Researcher: The target is an AAA family ATPase from Hymenobacter, possibly a single domain of it.

Target sequence: MIIAFSGKIGSGKSSVSAAVADVLNLPWVSFGDYVRKQARAQELEPTREHLQDLGQKLLRADAEAFCKAVLSQTPDWENGIVVDGVRHSDVLHIIKRLINQQQLIHIHLELNEPLREARVISREGVVEECEQIRMNNHPTEEQVSGLLPSIADIVVSSTGPLDIVVEKVKTGIESLLTHNPVKDLDSERH

The starting design is a minibinder of 64 residues: ESIAERFRRFLASLSRDQLREFREILRNDDDDEARLKARLARFFYKNKIPVSVDDLEAFVLIFQ

Here is the predicted structure of the unmutated complex.
Amino acid sequence: MIIAFSGKIGSGKSSVSAAVADVLNLPWVSFGDYVRKQARAQELEPTREHLQDLGQKLLRADAEAFCKAVLSQTPDWENGIVVDGVRHSDVLHIIKRLINQQQLIHIHLELNEPLREARVISREGVVEECEQIRMNNHPTEEQVSGLLPSIADIVVSSTGPLDIVVEKVKTGIESLLTHNPVKDLDSERH
Amino acid sequence: ESIAERFRRFLASLSRDQLREFREILRNDDDDEARLKARLARFFYKNKIPVSVDDLEAFVLIFQ
């Protein structure tokens, strides 16, 4: 069983995905962690902009090789893995192809929109709203706000206690497993 | 209430054994941010410590 997590910056995806991996007794890997390791190997300063640019470059150069490299951080990942930090639907399509007939479950973590807006505004309090919109439009984040939540198998609010959010994710997974792969996001989402 | 006040209240809620384990997680210098978050989330969940996802994410920033 392969479980992929997506979510906006500040959604808590790494914290929730790691706790879910522990509960399911599965290994955990992260696209963001891999990109940071690659930046370190290239002696690139790990600024947000540099990491976003490097991640996009790796995806554009060879998306399949990028996905394989991230997954291969864990031996025997085909037997089950939790993958954190999915930012592009192409990654989901590649993973689904690589795992053949195994089930891929895509989970999107979402903040309550009023709370998320308040945190973003507070964090960027010296930046005008127009400049904030331009800064938030980096290509690597485009799908996280629109496409990924719309195609996810499970959308869970990350607001509140960690144990409650983890239980919501577990319940959603159990529900999908009882209704089987027919509800899977189909291959028509090219 | 500030994130620092919530963090201090969190620390006061830990047993001595839990606090020792928490400090060992923070001493691991080889972890990047994502792995630190993962270890802390597992610590909170394993020990059944009531923490919000937001507070967990913010606590990591206090130690960075």
């Amino acid at each position: 069983m392969i479980i992929a997590f997506s979510g906006k910056i500040g959604s808590g995806k790494s914290s929730v995905s790691a706790a879910v991996a522990d509960v399911l007794n599965l290994p955990w890997v992260s696209f963001g962690d891999y990109v940071r390791k690659q930046a370190r190997a290239q002696e690139l300063e790990p600024t947000r902009e540099h990491l976003q640019d490097l991640g996009q470059k790796l995806l554009r150069a060879d998306a399949e090789a990028f996905c394989k490299a991230v997954l291969s951080q864990t031996p025997d990942w085909e037997n089950g893995i939790v993958v954190d930090g999915v930012r592009h639907s192409d990654v989901l399509h590649i993973i689904k192809r690589l795992i053949n007939q195994q089930q891929l479950i895509h989970i999107h973590l979402e903040l309550n929109e009023p709370l998320r807006e308040a945190r973003v505004i507070s964090r960027e309090g010296v930046v005008e709203e127009c400049e904030q919109i331009r800064m938030n439009n980096h290509p690597t984040e485009e799908q996280v706000s629109g496409l990924l939540p719309s195609i996810a198998d499970i959308v869970v609010s990350s607001t509140g206690p960690l144990d409650i959010v983890v239980e919501k994710v577990k319940t959603g997974i159990e529900s999908l497993l009882t209704h089987n792969p027919v509800k899977d996001l189909d291959s028509e989402r090219h | 209430e500030s994130i620092a006040e919530r963090f201090r209240r969190f620390l006061a809620s830990l047993s001595r054994d839990q606090l020792r384990e928490f400090r060992e997680i923070l001493r691991n210098d080889d972890d990047d941010e994502a792995r630190l978050k993962a270890r802390l989330a597992r610590f909170f969940y394993k020990n059944k410590i009531p923490v919000s996802v937001d507070d967990l994410e913010a606590f990591v920033l206090i130690f960075q």

What is the site like?

Modeller: It includes the target's glycine-rich loop around Gly10, polar Ser14 and Ser15, charged Asp33 and Arg36, and hydrophobic Trp28 and Leu162. All structures here are predictions, and the outcomes are computed from them rather than measured. Each variant is compared with the reference, the best design so far.

Researcher: What does V53T+L56Y do in the binder's fourth helix?

Modeller: The starting design has no reliable placement on the target, so the partners of Val53 and Leu56 are unknown. The variant ranks lower. Its placement is also uncertain, and neither mutation can be singled out.

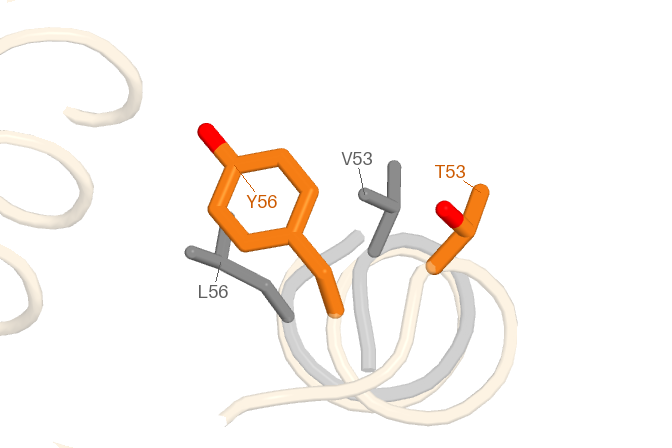
V53T+L56Y, with the old binder laid onto the new pose: old side chains are gray, new ones orange, and target residues blue when near enough to draw, as none are here. Each close-up shows one of several predicted models, with close polar atoms joined by dashes; a bond that most other predictions lack is treated as absent in the text.

Researcher: And A41K, in the third helix?

Modeller: Ala41 has no assignable contacts. Predicted affinity is lower with lysine. No dependable pose emerges to show why.

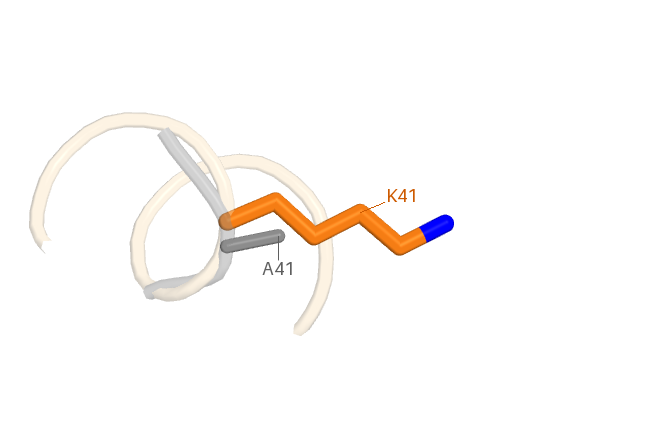
A41K, with the old binder laid onto the new pose and no target residue in range.

Researcher: D54E lengthens an acidic side chain in the fourth helix. What happens?

Modeller: What Asp54 touches is unclear, and the variant is predicted to bind more weakly. Glutamate's surroundings are just as uncertain.

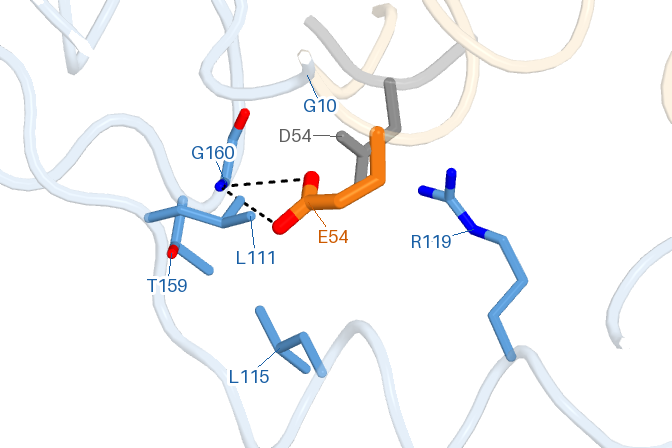
D54E with target residues Gly10, Leu111, Leu115, Arg119, Thr159 and Gly160.

Researcher: What about reversing a charge on that helix with E57K?

Modeller: Glu57 has no established partner. The predicted effect is negative, but without a trustworthy pose I cannot attribute it to charge repulsion.

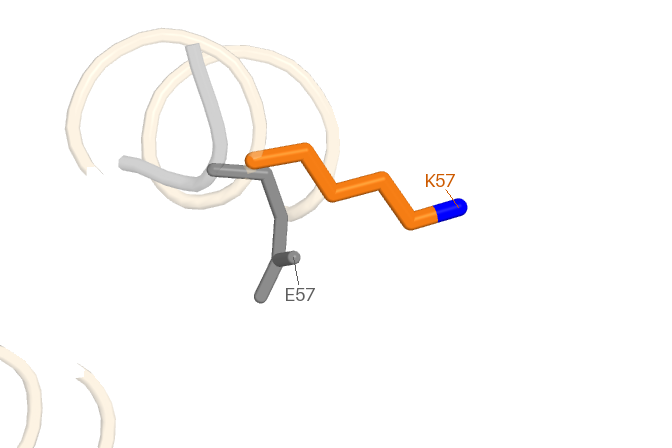
E57K, with the old binder overlaid on the new pose and no target residue nearby.

Researcher: How does A38H fare in the third helix?

Modeller: Ala38 cannot be placed against the target either. Histidine is predicted to diminish binding, and the unresolved interface offers no explanation.

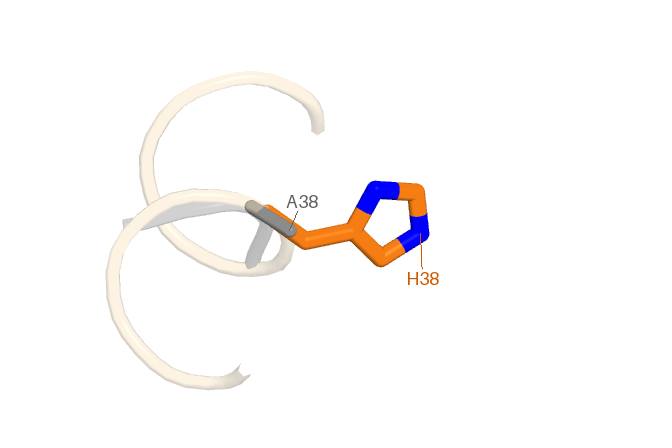
A38H, with the old binder superimposed on the new pose and no target residue close enough to draw.

Researcher: And E57V, trading a charge for a hydrophobic group?

Modeller: Glu57's contacts remain unknown. This variant ranks lower and has no reliable pose, so the starting design stays the reference.

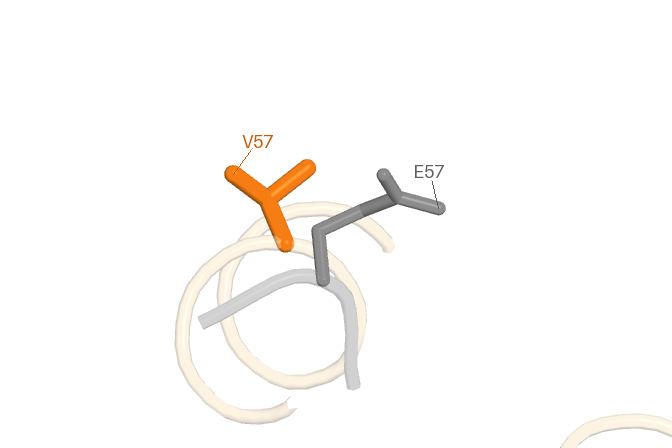
E57V, with the old binder laid onto the new pose and no target residue in range.

Researcher: What does A34D do, early in the third helix?

Modeller: Ala34 has no known partners. The variant ranks higher and becomes the reference. There is now a credible pose, in which Asp34 hydrogen-bonds to the target's Ser14 and Ser30 and rests against Ser14. A carboxylate can accept bonds from serine hydroxyls, as alanine cannot, which probably outweighs repulsion from the target's nearby Asp84.

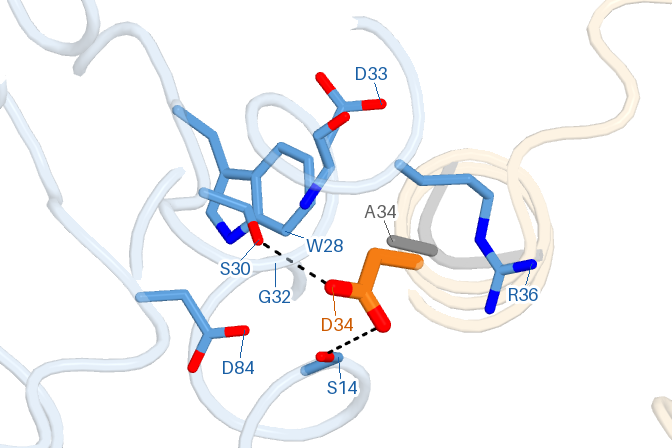
A34D with target residues including Ser14, Ser30 and Asp84.

Researcher: How does D54E behave with Asp34 in place?

Modeller: Here Asp54 forms a salt bridge with the target's Arg119. Predicted affinity is lower with glutamate. Glu54 instead lies against target Leu115 and Thr159 and hydrogen-bonds to the backbone of Gly160, apparently too little to repay the lost charge pair.

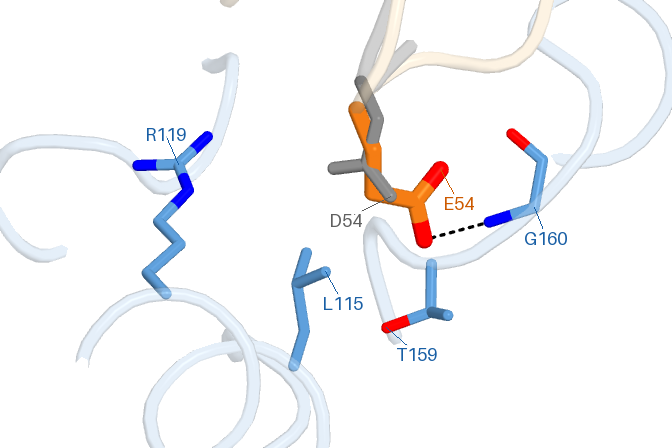
D54E with target residues Leu115, Arg119, Thr159 and Gly160.

Researcher: What about K37A, in the third helix?

Modeller: Lys37 leans on the target's Ser14, close to the similarly charged Arg123. Predicted affinity is essentially unchanged, so the reference stands. Ala37 only grazes Ser14 and Ser15, while binder Asp32 and Arg35 gain contact with target Arg36 and Asp33, respectively. Lost packing may offset these gains and the relief from repulsion.

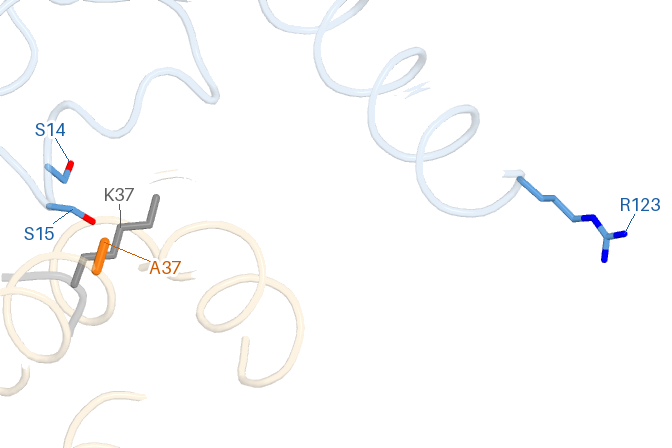
K37A with target residues Ser14, Ser15 and Arg123.

Researcher: And the combination K37A+A41G?

Modeller: Lys37 sits as before, and Ala41, a turn along, presses on the target's Ser15. This variant is predicted to bind far more tightly, and both mutations enter the reference. Ala37 brushes target Ser14 and Ser15, and Gly41 skims Ser15, Ala19 and Leu162. Elsewhere in the binder, Asp32 gains packing against Arg36, Asp34 loses its packing against Ser14, and Glu57 loses a hydrogen bond to Ser15.

Since K37A alone is neutral, A41G seems decisive, though it may need Ala37 alongside. Removing bulk plausibly lets this helix settle better against the target.

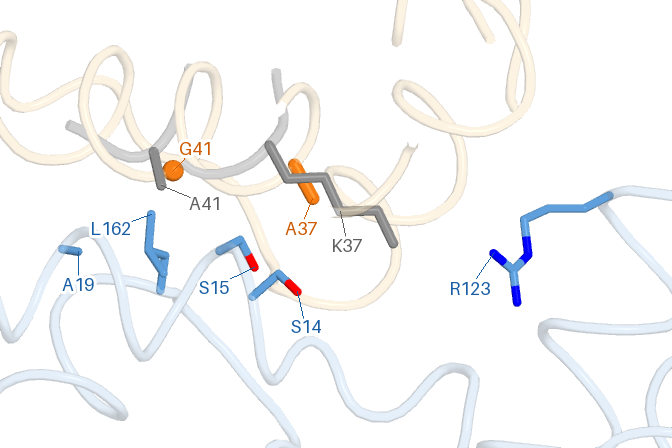
K37A+A41G with target residues Ser14, Ser15, Ala19, Arg123 and Leu162.

Researcher: What happens between those positions with A38P?

Modeller: Ala38 rests on the target's Trp28. The predicted effect is negative. Proline keeps that contact, while nearby interactions shift: binder Asp32 trades packing against target Arg36 for a salt bridge with Arg40, and the binder backbone at Ala37 gains a hydrogen bond to Ser15. The contacts give no clear cause, but proline lacks a backbone amide hydrogen and may distort the helix.

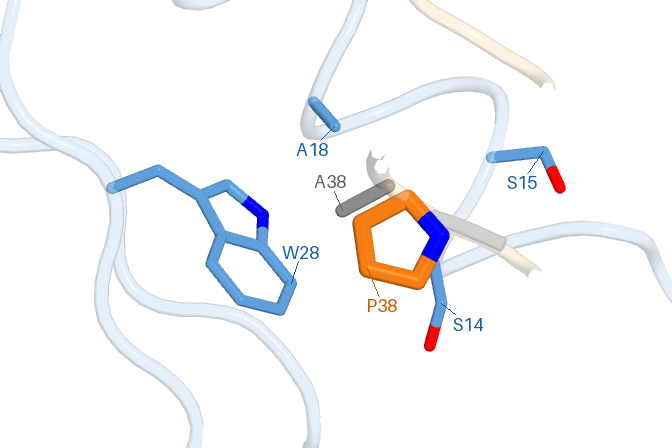
A38P with target residues Ser14, Ser15, Ala18 and Trp28.

Researcher: How about R35K+G41L on the same helix?

Modeller: Arg35 forms a salt bridge with the target's Asp33, near the target's Lys37, and Gly41 lightly meets Ser15, Ala19 and Leu162. The variant ranks far lower and can no longer be placed reliably. Leucine may crowd the helix off the surface, consistent with A41G and A41K, but the shorter Lys35 could also contribute.

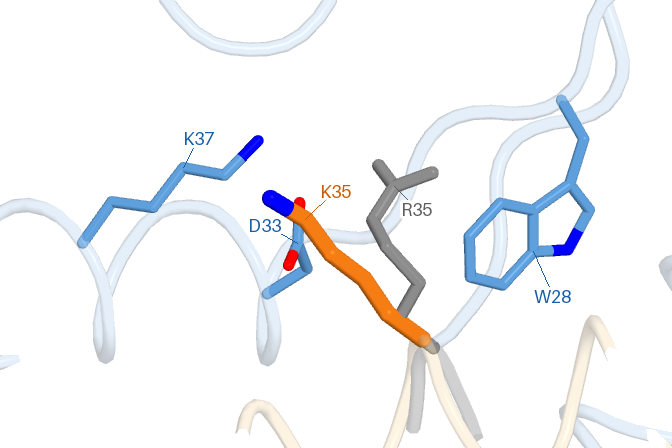
R35K, with the variant laid onto the earlier design's pose, beside target residues Trp28, Asp33 and Lys37.

Researcher: What does L61I do in the fourth helix?

Modeller: Leu61 has only a glancing contact with the target's Arg123. The variant ranks about the same and is not kept. Ile61 lies against target Glu128, suggesting a peripheral position that accepts either shape.

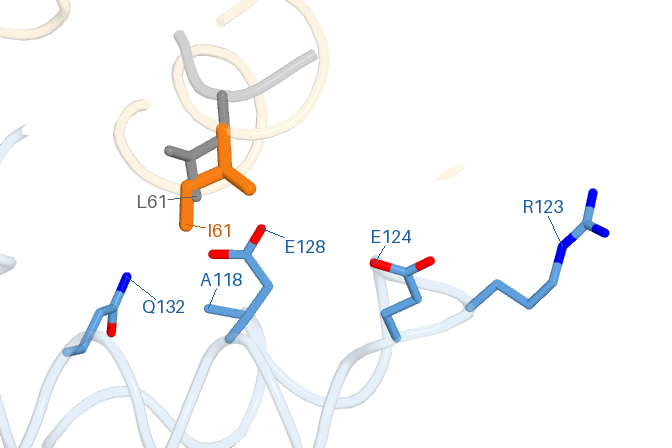
L61I with target residues including Arg123 and Glu128.

Researcher: And D32S, in the loop before the third helix?

Modeller: Asp32 sits against the target's Asp33 and Arg36, facing a like charge in the first and forming a salt bridge with the second. Serine is predicted to boost binding and joins the reference. Ser32 still touches both and now hydrogen-bonds to Asp33. Binder Asp34 regains packing against Ser14, and Arg35 settles against Asp33. Replacing repulsion with a hydrogen bond seems worth more than the lost salt bridge.

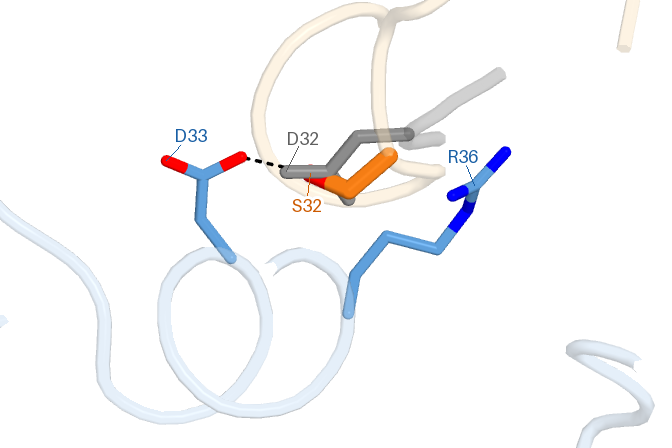
D32S with target residues Asp33 and Arg36.

Researcher: What about I3V, in the first helix?

Modeller: Ile3 touches the target's Ser122. The predicted effect is neutral, and isoleucine stays. The shorter valine makes no consistent target contact, so that interaction probably matters little.

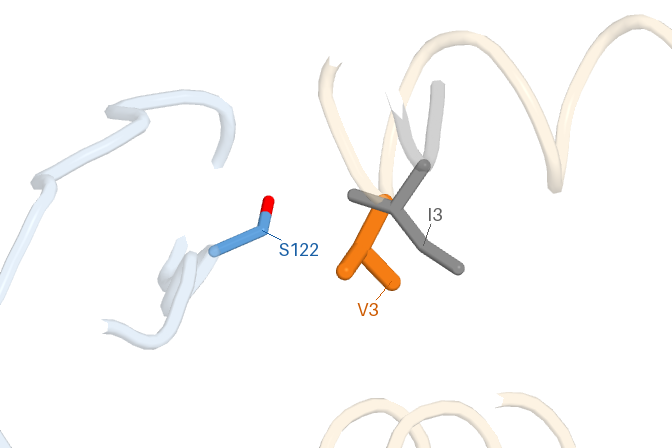
I3V with target residue Ser122.

Researcher: How does D54E fare in the present reference?

Modeller: Asp54 now rests against the target's Leu115, without the Arg119 salt bridge. Predicted affinity is about the same, and the reference is retained. Glu54 contacts target Thr159 and hydrogen-bonds to the Gly160 backbone. Having no bridge to lose may explain the tolerance here, although the loss in the starting design remains unexplained.

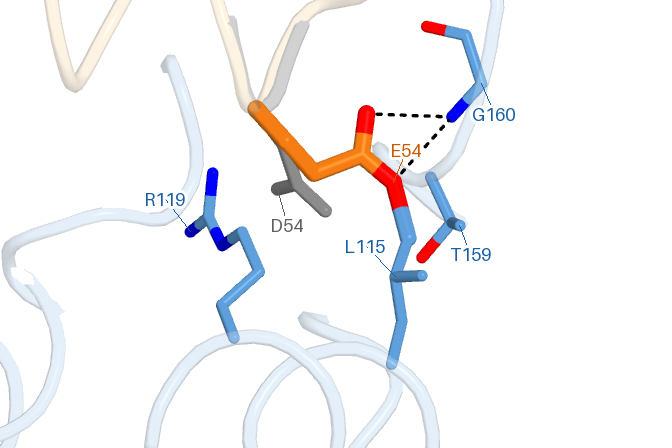
D54E with target residues Leu115, Arg119, Thr159 and Gly160.

Researcher: Which design is best overall?

Modeller: D32S+A34D+K37A+A41G ranks far higher than the start and has a confidently predicted interface.

Its sequence is: ESIAERFRRFLASLSRDQLREFREILRNDDDSEDRLAARLGRFFYKNKIPVSVDDLEAFVLIFQ

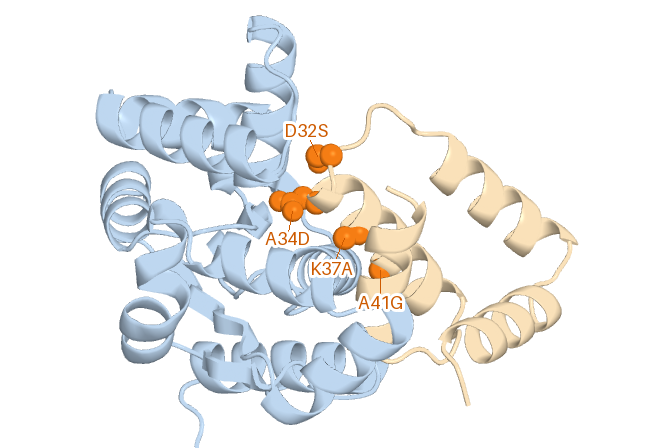
The final complex, with the target pale blue, the binder pale orange, and side chains that differ from the start as orange spheres.

Researcher: What does this target want from a binder?

Modeller: The predictions favor a close-fitting third helix with polar anchors at its start. Binder position 32 suits a neutral hydrogen-bond donor facing target Asp33. Position 34 suits a carboxylate reaching target Ser14, Ser30 and Lys13. Further along, small residues are favored: alanine at 38 against target Trp28, and glycine at 41, accompanied by alanine at 37.

The modelled interface also pairs binder Glu33, Arg35 and Arg42 with target Arg48, Asp33 and Asp22, respectively. Binder Tyr45 covers target Ala19, Val23 and Val166. The binder's hydrophobic Val51, Val53 and Leu56 gather around target Leu162, with the two valines making backbone hydrogen bonds to Leu162 and Gly160. No variant isolates these contributions.

The predictions argue against bulk at 41, proline or histidine at 38, and lengthening Asp54 where it pairs with target Arg119. At least in the starting design, they also disfavor lysine or valine at 57 and the combination V53T+L56Y.